# Fitting a nanobody to a phage head closure protein

The surface this nanobody covers is a stretch of beta strands with a loop alongside. The strands offer a pair of acidic side chains, some exposed backbone and patches of valine, leucine and threonine, while the loop mixes positive and negative charges. It belongs to a phage head closure protein from Hyphomicrobiales. All structures and binding effects described here come from computed predictions, with nothing measured.

Target sequence: MTVFFIDPGRFRAPLALDVADLEPDGAGGLTGGWTETASFYGRVEPVAAGPRFAGDQFLEDTTHRITIRHRADVKAGMRLRKAGRHFAILSVHDPDESGRYLVCLAREEQL

Starting nanobody: DVQLQASGGGSVQAGGSLRLSCVASQNISDSMVLGWYRQVPGSQRERVALIYSEYTNYAGSVEGRFTISRDNAKNSIYLQMNNLKPEDSAVYYCRAIERLSYWGQGTQVTVSS

This is the structural model for those sequences.
């Protein structure tokens, strides 16, 4: 039996937390951008992406699970960045309801 | 559209203090990223301070000297600038982000030695 154990000593990846910002592009549209709001350490784990039930598209898109200490500012729609790698946050949950950790299900995106 | 009106700039001797204010045309909330940026001619705007939820973020060059704060009831964002240095001279812009990014017009800060 494998029980998912959170070991904060494995939170060694330096991560930046980005929020989306949109600005006029000068042509009547908007261009996407990102603003870093925080940095912290976490554990970045690849996970297999695959089909799920049809109503659960964020699980189909998940490429990584990113575990961090609990904080109030991390939400779906933000991005985590590790060096040149970008991870769109699809969902965020407290894995054991203890208020100690957050698990982010994320999709790594090409630049 | 959120319109932002910055004020409080001016001239001050090195070591002095200024307090910048920025008033938003709409209610601000804890879901917004609010901040101050600065720009000298010929350079890109640089982040000075951000506030989002209960968290603040400062450029290393201003940490310990500047304090960002917000007053949601007054739709206002503040930057308290202490121990000012000539290299802090710039046009300061306030910014609000809630999916869309909004900028105030700048307010000039000039610090003389």
């Amino acid at each position: 039996m494998t029980v998912f154990f959170i070991d904060p000593g494995r939170f060694r990846a330096p991560l930046a937390l980005d929020v989306a910002d949109l600005e006029p592009d000068g042509a009547g549209g908007l261009t996407g951008g990102w603003t870093e709001t925080a940095s912290f350490y976490g554990r970045v784990e690849p996970v297999a992406a695959g089909p799920r039930f049809a109503g659960d598209q964020f699980l189909e898109d998940t490429t990584h699970r990113i575990t961090i200490r609990h904080r109030a500012d991390v939400k779906a729609g933000m991005r985590l960045r590790k060096a040149g790698r970008h991870f769109a946050i699809l969902s965020v949950h407290d894995p054991d309801e203890s208020g100690r950790y957050l698990v982010c299900l994320a999709r790594e995106e090409q630049l | 559209d959120v319109q932002l009106q910055a004020s409080g700039g001016g001239s001050v001797q090195a070591g002095g203090s200024l307090r910048l204010s920025c008033v938003a045309s709409q209610n601000i909330s804890d879901s917004m990223v609010l901040g101050w940026y600065r720009q000298v001619p010929g350079s890109q705007r640089e982040r000075v301070a951000l506030i989002y939820s209960e968290y603040t973020n400062y450029a290393g060059s201003v940490e310990g000297r500047f304090t960002i704060s917000r007053d949601n009831a007054k739709n206002s964002i503040y930057l308290q600038m202490n121990n000012l240095k000539p290299e802090d001279s710039a046009v300061y812009y306030c910014r609000a982000i809630e999916r869309l990014s909004y900028w105030g017009q700048g307010t000039q800060v000039t610090v003389s030695s």

Numbering runs sequentially along each chain rather than following an antibody scheme. Target residues are marked as such, and all others belong to the nanobody, mostly to its binding loops, CDR1 to CDR3. Each step makes two mutations in the incumbent, the best design so far, so its outcome belongs to the pair.

## CDR3 on the strands, CDR2 by the loop

Step 1 puts tyrosine in place of Ile97 and arginine in place of Ser101, both in CDR3. Ile97 rests on target Asp21 and Thr35, while Ser101 hydrogen-bonds to target Glu23 and pairs backbones with target Leu22. The variant comes out behind in the prediction. It has no reliable modelled position, possibly because the larger side chains crowd the strand.

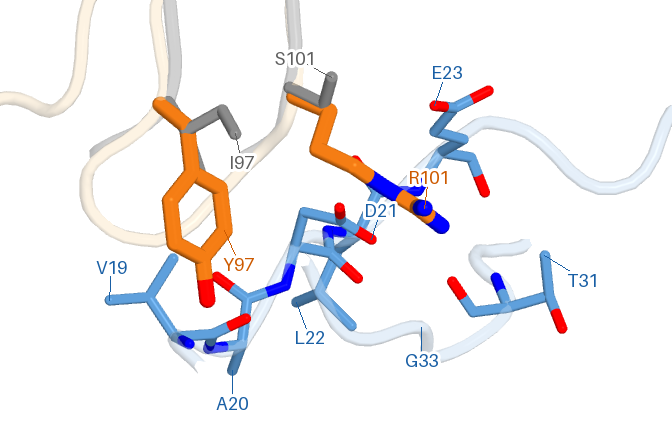
Tyr97 and Arg101 laid onto the earlier pose near target Asp21, Leu22 and Glu23, with old side chains gray, new ones orange and target residues blue. The close-ups each come from a single predicted structure, whose polar contacts are dashed; the description keeps to bonds found in a majority of the models.

Step 2 moves to CDR2, with aspartate in place of Tyr52 and histidine in place of Asn57. Tyr52 lies against target Asp73 and Met78, and Asn57 against target Thr37. Predicted binding is reduced. The new contacts are uncertain, but trading a broad ring for a short acid beside another acid is a plausible cost.

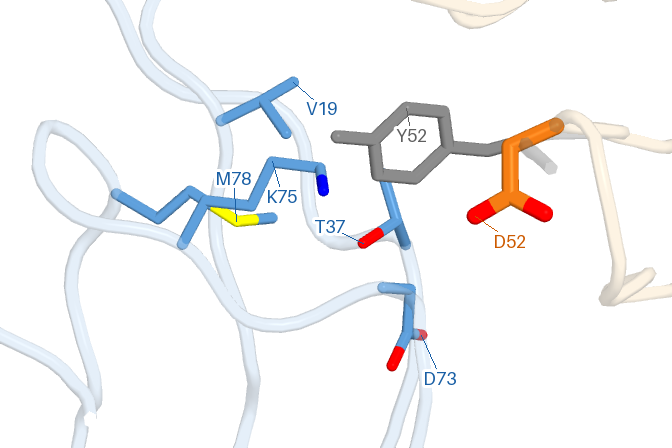
Asp52 overlaid on the earlier pose, near target Asp73, Lys75 and Met78.

Step 3 tries aspartate in place of Tyr55 and glutamine in place of Asn57, the neighbor of target Thr37. Tyr55 covers target Arg71, Ala72 and Asp73, hydrogen-bonding to that alanine's backbone. The pair is inferior by the score. No dependable pose emerges, though aspartate may be too small to cover the loop as tyrosine does.

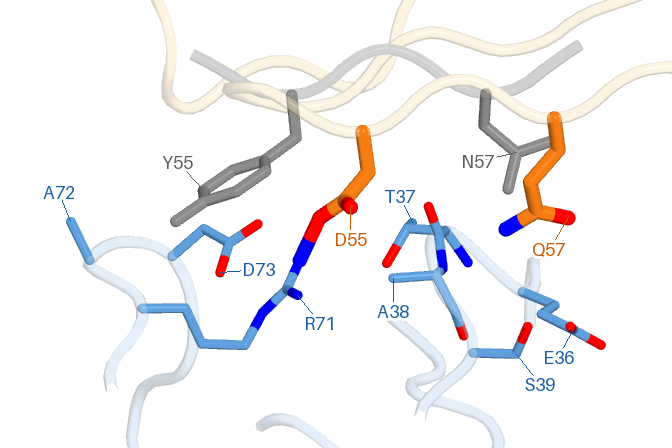
Asp55 and Gln57, with target Thr37 and Arg71 to Asp73.

In step 4, proline goes in place of Leu50, which touches target Thr37 from CDR2, and arginine in place of Ser101, beside target Leu22 and Glu23. This is predicted to diminish binding, so the starting design remains the incumbent. The complex is too uncertain to interpret, although proline removes a backbone hydrogen-bond donor and could distort the base of CDR2.

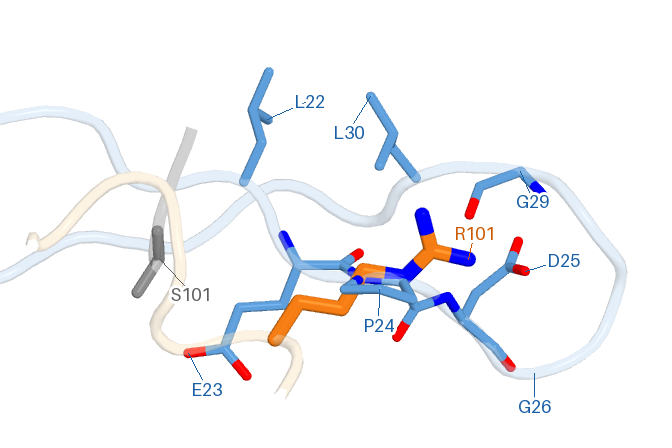
Arg101 superimposed on the earlier pose, near target Leu22, Glu23 and Leu30.

## The acidic strand and its surroundings

Step 5 brings lysine in place of Arg95 and glycine in place of Arg99, both in CDR3. Arg95 forms salt bridges with target Asp21 and Glu23 and a hydrogen bond with target Thr35. Arg99 leans on target Leu22 and bonds to its backbone. Predicted binding is improved, and this design becomes the incumbent.

Lys95 keeps the salt bridges and Gly99 the backbone bond. Ser101 stops packing against target Glu23 but gains hydrogen bonds to target Asp21 and the backbone of target Leu22. Less bulk may let CDR3 settle more comfortably along the strand.

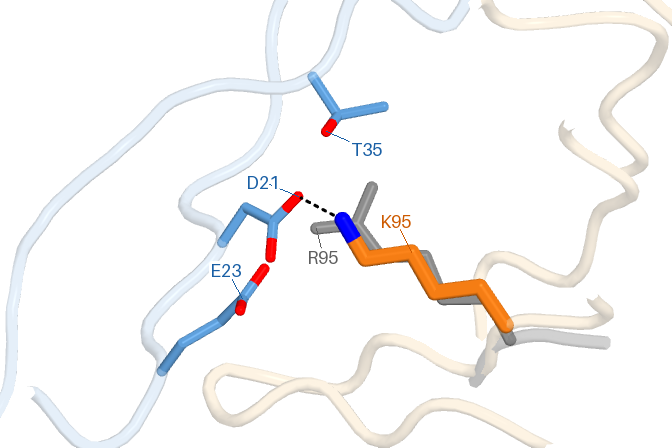
Lysine in place of Arg95, with target Asp21, Glu23 and Thr35.

Step 6 combines glutamine in place of Asn57 with arginine in place of Ser101. In the incumbent, Asn57 bonds to the backbone of target Thr37, and Ser101 to target Asp21 and Leu22. The result falls far behind in the prediction and cannot be placed with confidence. Arg101 has now lost with three different partners, which suggests, without proving, that space there is tight.

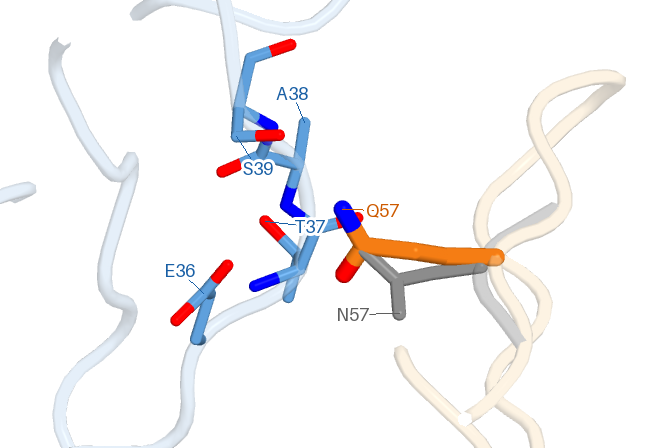
Gln57 laid onto the earlier pose, beside target Glu36 to Ser39.

Step 7 introduces arginine in place of Tyr55, on the target loop, and phenylalanine in place of Leu100, a CDR3 residue touching target Leu22 and Leu30. Predicted binding drops. Arg55 makes a salt bridge with target Asp73 but also sits close to target Arg71, where repulsion may cancel the benefit. Phe100 touches only target Leu30, and Leu50 loses target Thr37.

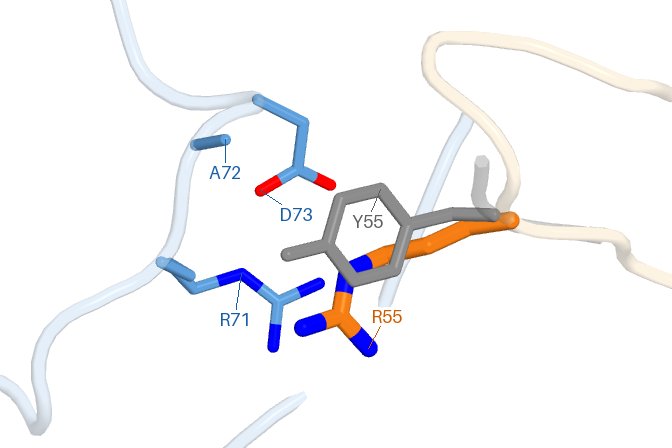
Arginine in place of Tyr55, with target Arg71, Ala72 and Asp73.

## Around target Asp73

Step 8 sets asparagine in place of Tyr52, which now contacts target Thr37 and Asp73, and glycine in place of Ser101, the partner of target Asp21 and Leu22. The variant is far inferior by the score. With no trustworthy pose, the explanation is tentative: asparagine lacks the ring's reach, and another glycine may leave CDR3 too flexible.

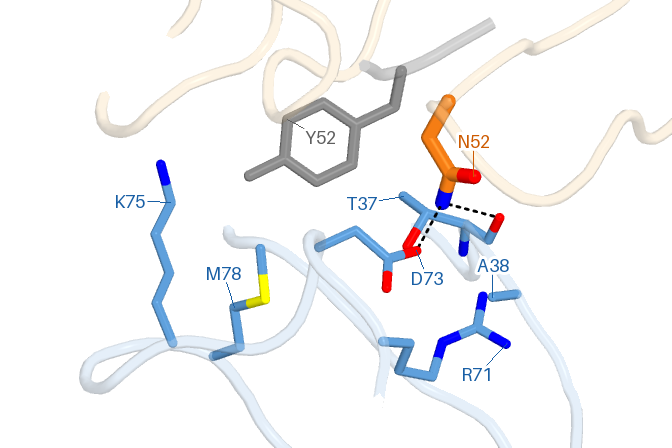
Asparagine in place of Tyr52, with target Thr37, Asp73 and Met78.

Step 9 puts tyrosine in place of Ser53, a CDR2 residue with no lasting target contact, and isoleucine in place of Leu100, next to target Leu22 and Leu30. It comes out ahead in the prediction, and both mutations carry forward.

Tyr53 reaches target Ala72 and Asp73, Tyr52 gains a bond to that aspartate's backbone, and Ile100 retains target Leu30. The added coverage of the loop may outweigh what goes: Leu50's contact and Asn57's hydrogen bond with target Thr37, and Tyr55's packing against target Ala72.

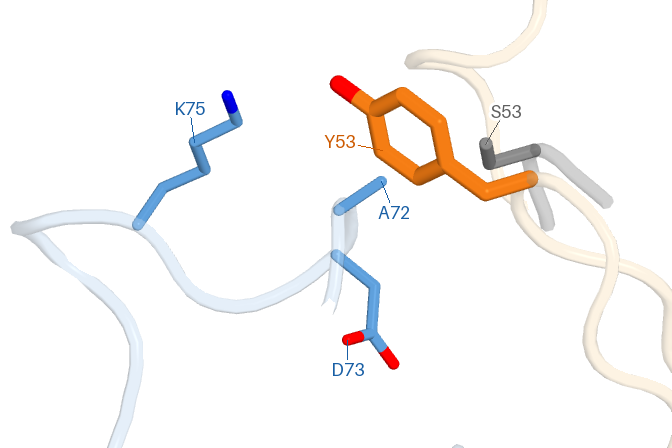
Tyrosine in place of Ser53, with target Ala72, Asp73 and Lys75.

Step 10 tests arginine in place of Tyr53, newly settled on the target loop, and tryptophan in place of Asn57, which now only grazes target Glu36, Thr37 and Ala38. Binding is predicted to diminish. Neither new side chain makes more than glancing contact. Framework residue Arg47 reaches target Thr35, but Tyr52 loses target Thr37 and its bond to target Asp73. Size alone does not seem to provide a fit.

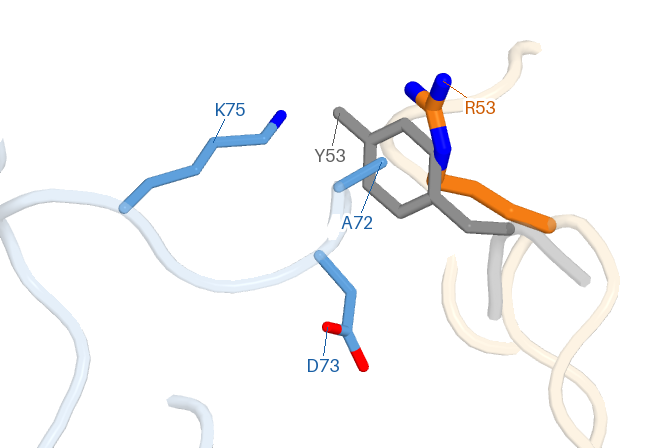
Arginine in place of Tyr53, with target Ala72, Asp73 and Lys75.

## The face formed by target Val19 and Thr37

Step 11 places isoleucine at Val33, the CDR1 residue resting on target Val19 and Thr37, and restores arginine in place of Lys95, which pairs with target Asp21. Predicted binding is sharply reduced. Both swaps are conservative, yet the pose becomes uncertain, leaving no contacts to explain the loss. Extra bulk is one possibility.

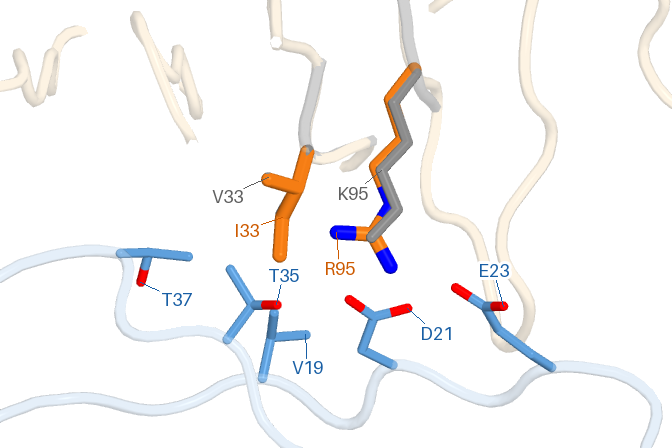
Ile33 and Arg95 overlaid on the earlier pose, with target Val19, Asp21, Glu23 and Thr37.

Step 12 has arginine in place of Tyr52 and alanine in place of Ser101. The tyrosine touches target Thr37, Asp73 and Met78, while the serine bonds to target Asp21, Leu22 and Glu23. Superior by the score, this design takes over as incumbent.

Arg52 lies along target Asp73 and Met78 and keeps the bond to the aspartate's backbone. No salt bridge appears, so reach may matter more than charge. Ala101 preserves the backbone pairing with target Leu22 and rests against target Glu23, suggesting that the serine hydroxyl is dispensable. Tyr53 loses contact with target Ala72.

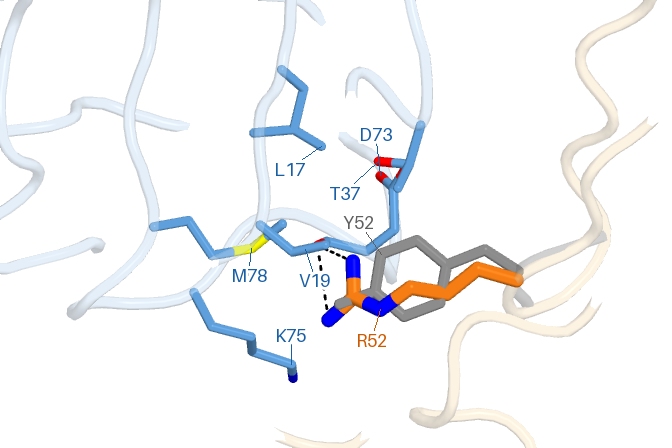
Arginine in place of Tyr52, with target Val19, Thr37, Asp73 and Met78.

Step 13 puts alanine in place of Val33, over target Val19 and Thr37, and returns tyrosine in place of Arg52, against target Asp73 and Met78. The prediction puts it behind. Tyr52 recovers its former contacts and several neighbors gain others, but Ala33 scarcely reaches the target and Tyr55 loses its bond to target Ala72. Either mutation could be responsible.

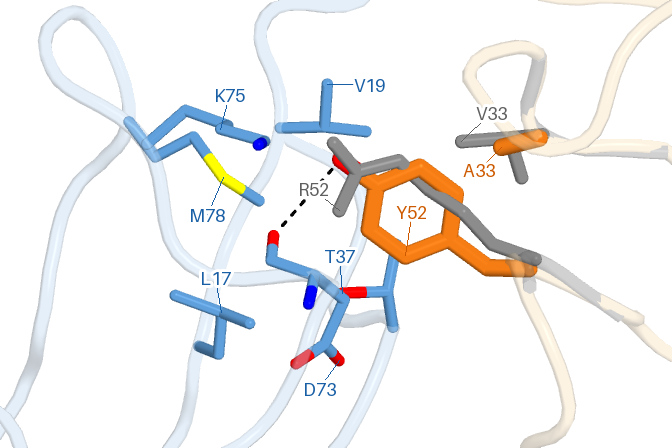
Tyr52 and Ala33, with target Val19, Thr37, Asp73 and Met78.

Step 14 uses alanine in place of Asn57, which skims target Glu36 to Ala38, and lysine in place of Ile97, which sits on target Asp21 and Thr35. Predicted binding is greatly reduced, and no clear arrangement emerges. Despite the nearby acid, position 97 may need compact nonpolar packing, which would also fit the loss with tyrosine there.

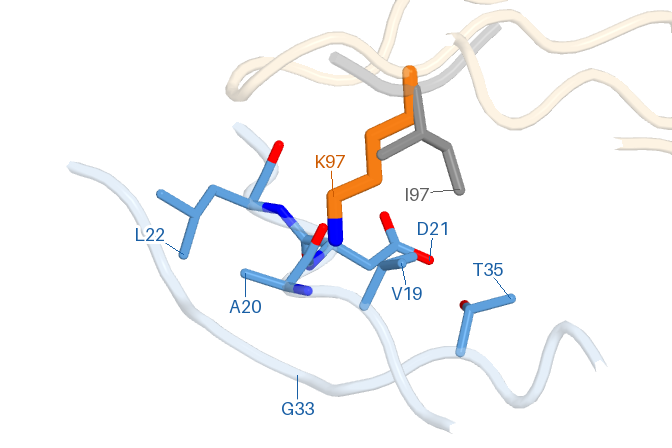
Lys97 superimposed on the earlier pose, near target Val19, Asp21 and Thr35.

## From target Glu36 across to Arg71

Step 15 revisits alanine in place of Val33, this time with leucine in place of Asn57. Val33 contacts target Val19 and Thr37, while Asn57 only brushes target Glu36, Thr37 and Ala38. The pair is predicted to boost binding, and both mutations are kept.

Leu57 settles against the stretch that asparagine only brushed. Leu50 and Arg52 reach target Thr37, and Arg47 bonds to the backbone of target Glu36. Ala33 again makes little contact. Leucine's nonpolar fit is an appealing explanation, though the smaller alanine may help its neighbors approach.

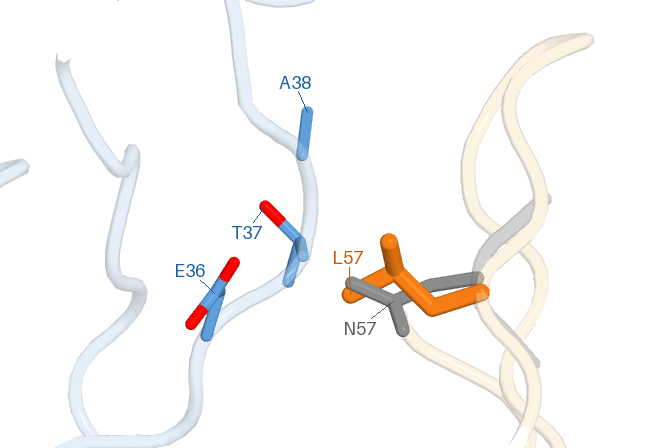
Leucine in place of Asn57, with target Glu36, Thr37 and Ala38.

Step 16 brings threonine in place of Arg52 and glutamate in place of Tyr55. Arg52 spans target Val19, Thr37 and Met78 and bonds to the backbone of target Asp73, while Tyr55 covers target Arg71 and Asp73. The variant comes out far behind in the prediction.

The nanobody shifts, with Thr52 bonding to the backbone of target Thr37 and Glu55 hardly touching the target. Arg47, Leu50 and Leu57 all lose contacts. New ones, including a salt bridge from Glu54 to target Arg71, apparently cannot compensate.

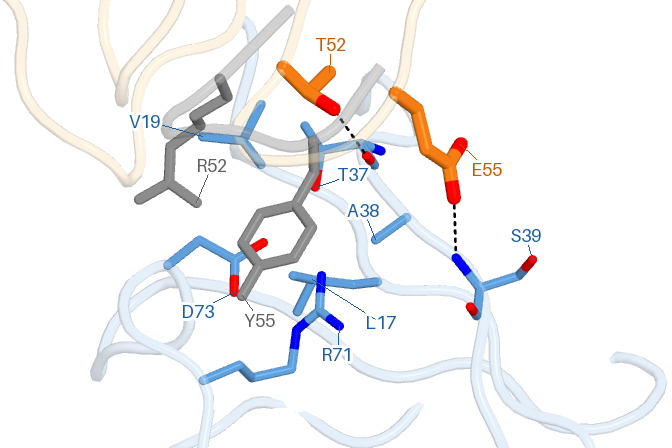
Thr52 and Glu55, with target Val19, Thr37, Arg71 and Asp73.

Step 17 tries leucine in place of Ala33, barely in reach of target Val19 and Thr37, and aspartate in place of Tyr55, on target Arg71 and Asp73. By the score it is far inferior, and the incumbent stands.

Leu33 meets target Val19, Thr35 and Thr37, but Arg47, Leu50 and Leu57 lose contacts, as though its bulk props the surfaces apart. Asp55 forms a salt bridge with target Arg71 while approaching the like charge of target Asp73, mirroring arginine's difficulty at this position.

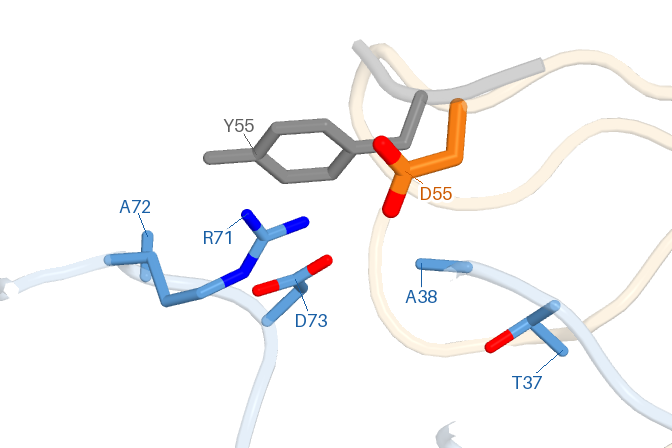
Aspartate in place of Tyr55, with target Ala38, Arg71 and Asp73.

## The whole interface

The best design is the one from step 15, which comes out far ahead of the start in the prediction and has a confidently modelled interface. It carries the new residues Ala33, Arg52, Tyr53, Leu57, Lys95, Gly99, Ile100 and Ala101.

Final nanobody: DVQLQASGGGSVQAGGSLRLSCVASQNISDSMALGWYRQVPGSQRERVALIRYEYTLYAGSVEGRFTISRDNAKNSIYLQMNNLKPEDSAVYYCKAIEGIAYWGQGTQVTVSS

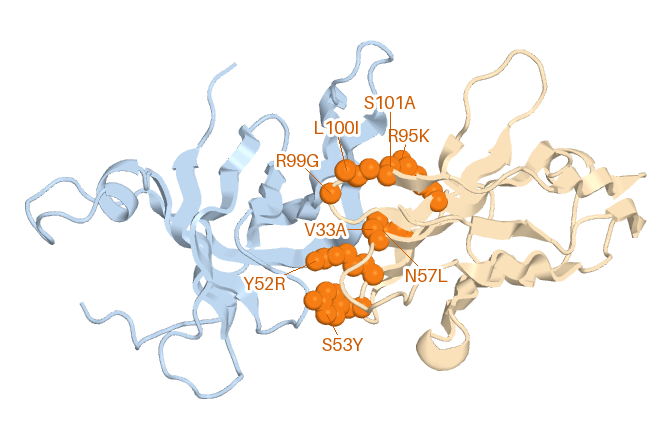
The final complex, with the target pale blue, the nanobody pale orange and side chains that differ from the start as orange spheres.

Along the acidic strand, the predictions favor a CDR3 that pairs its backbone with target Leu22 through small residues at 99 and 101. Lysine at 95 supplies the positive charge for target Asp21, while aliphatic side chains cover target Asp21 and Thr35 from position 97 and target Leu30 from position 100.

In CDR2, they favor broad coverage. Position 52 suits a long side chain that can reach target Met78 and donate a hydrogen bond to the backbone of target Asp73. Tyrosines at 53 and 55 lie over the target loop, and leucines at 50 and 57 gather around target Thr37, with a small residue at 33 beside them.

Because mutations come in pairs, the warnings are inferences too. The predictions argue against arginine at 101, tyrosine or lysine at 97, anything larger than valine at 33 and short polar residues at 52. They also disfavor either charge at 55, where target Arg71 and Asp73 sit so close together that attracting one risks repelling the other.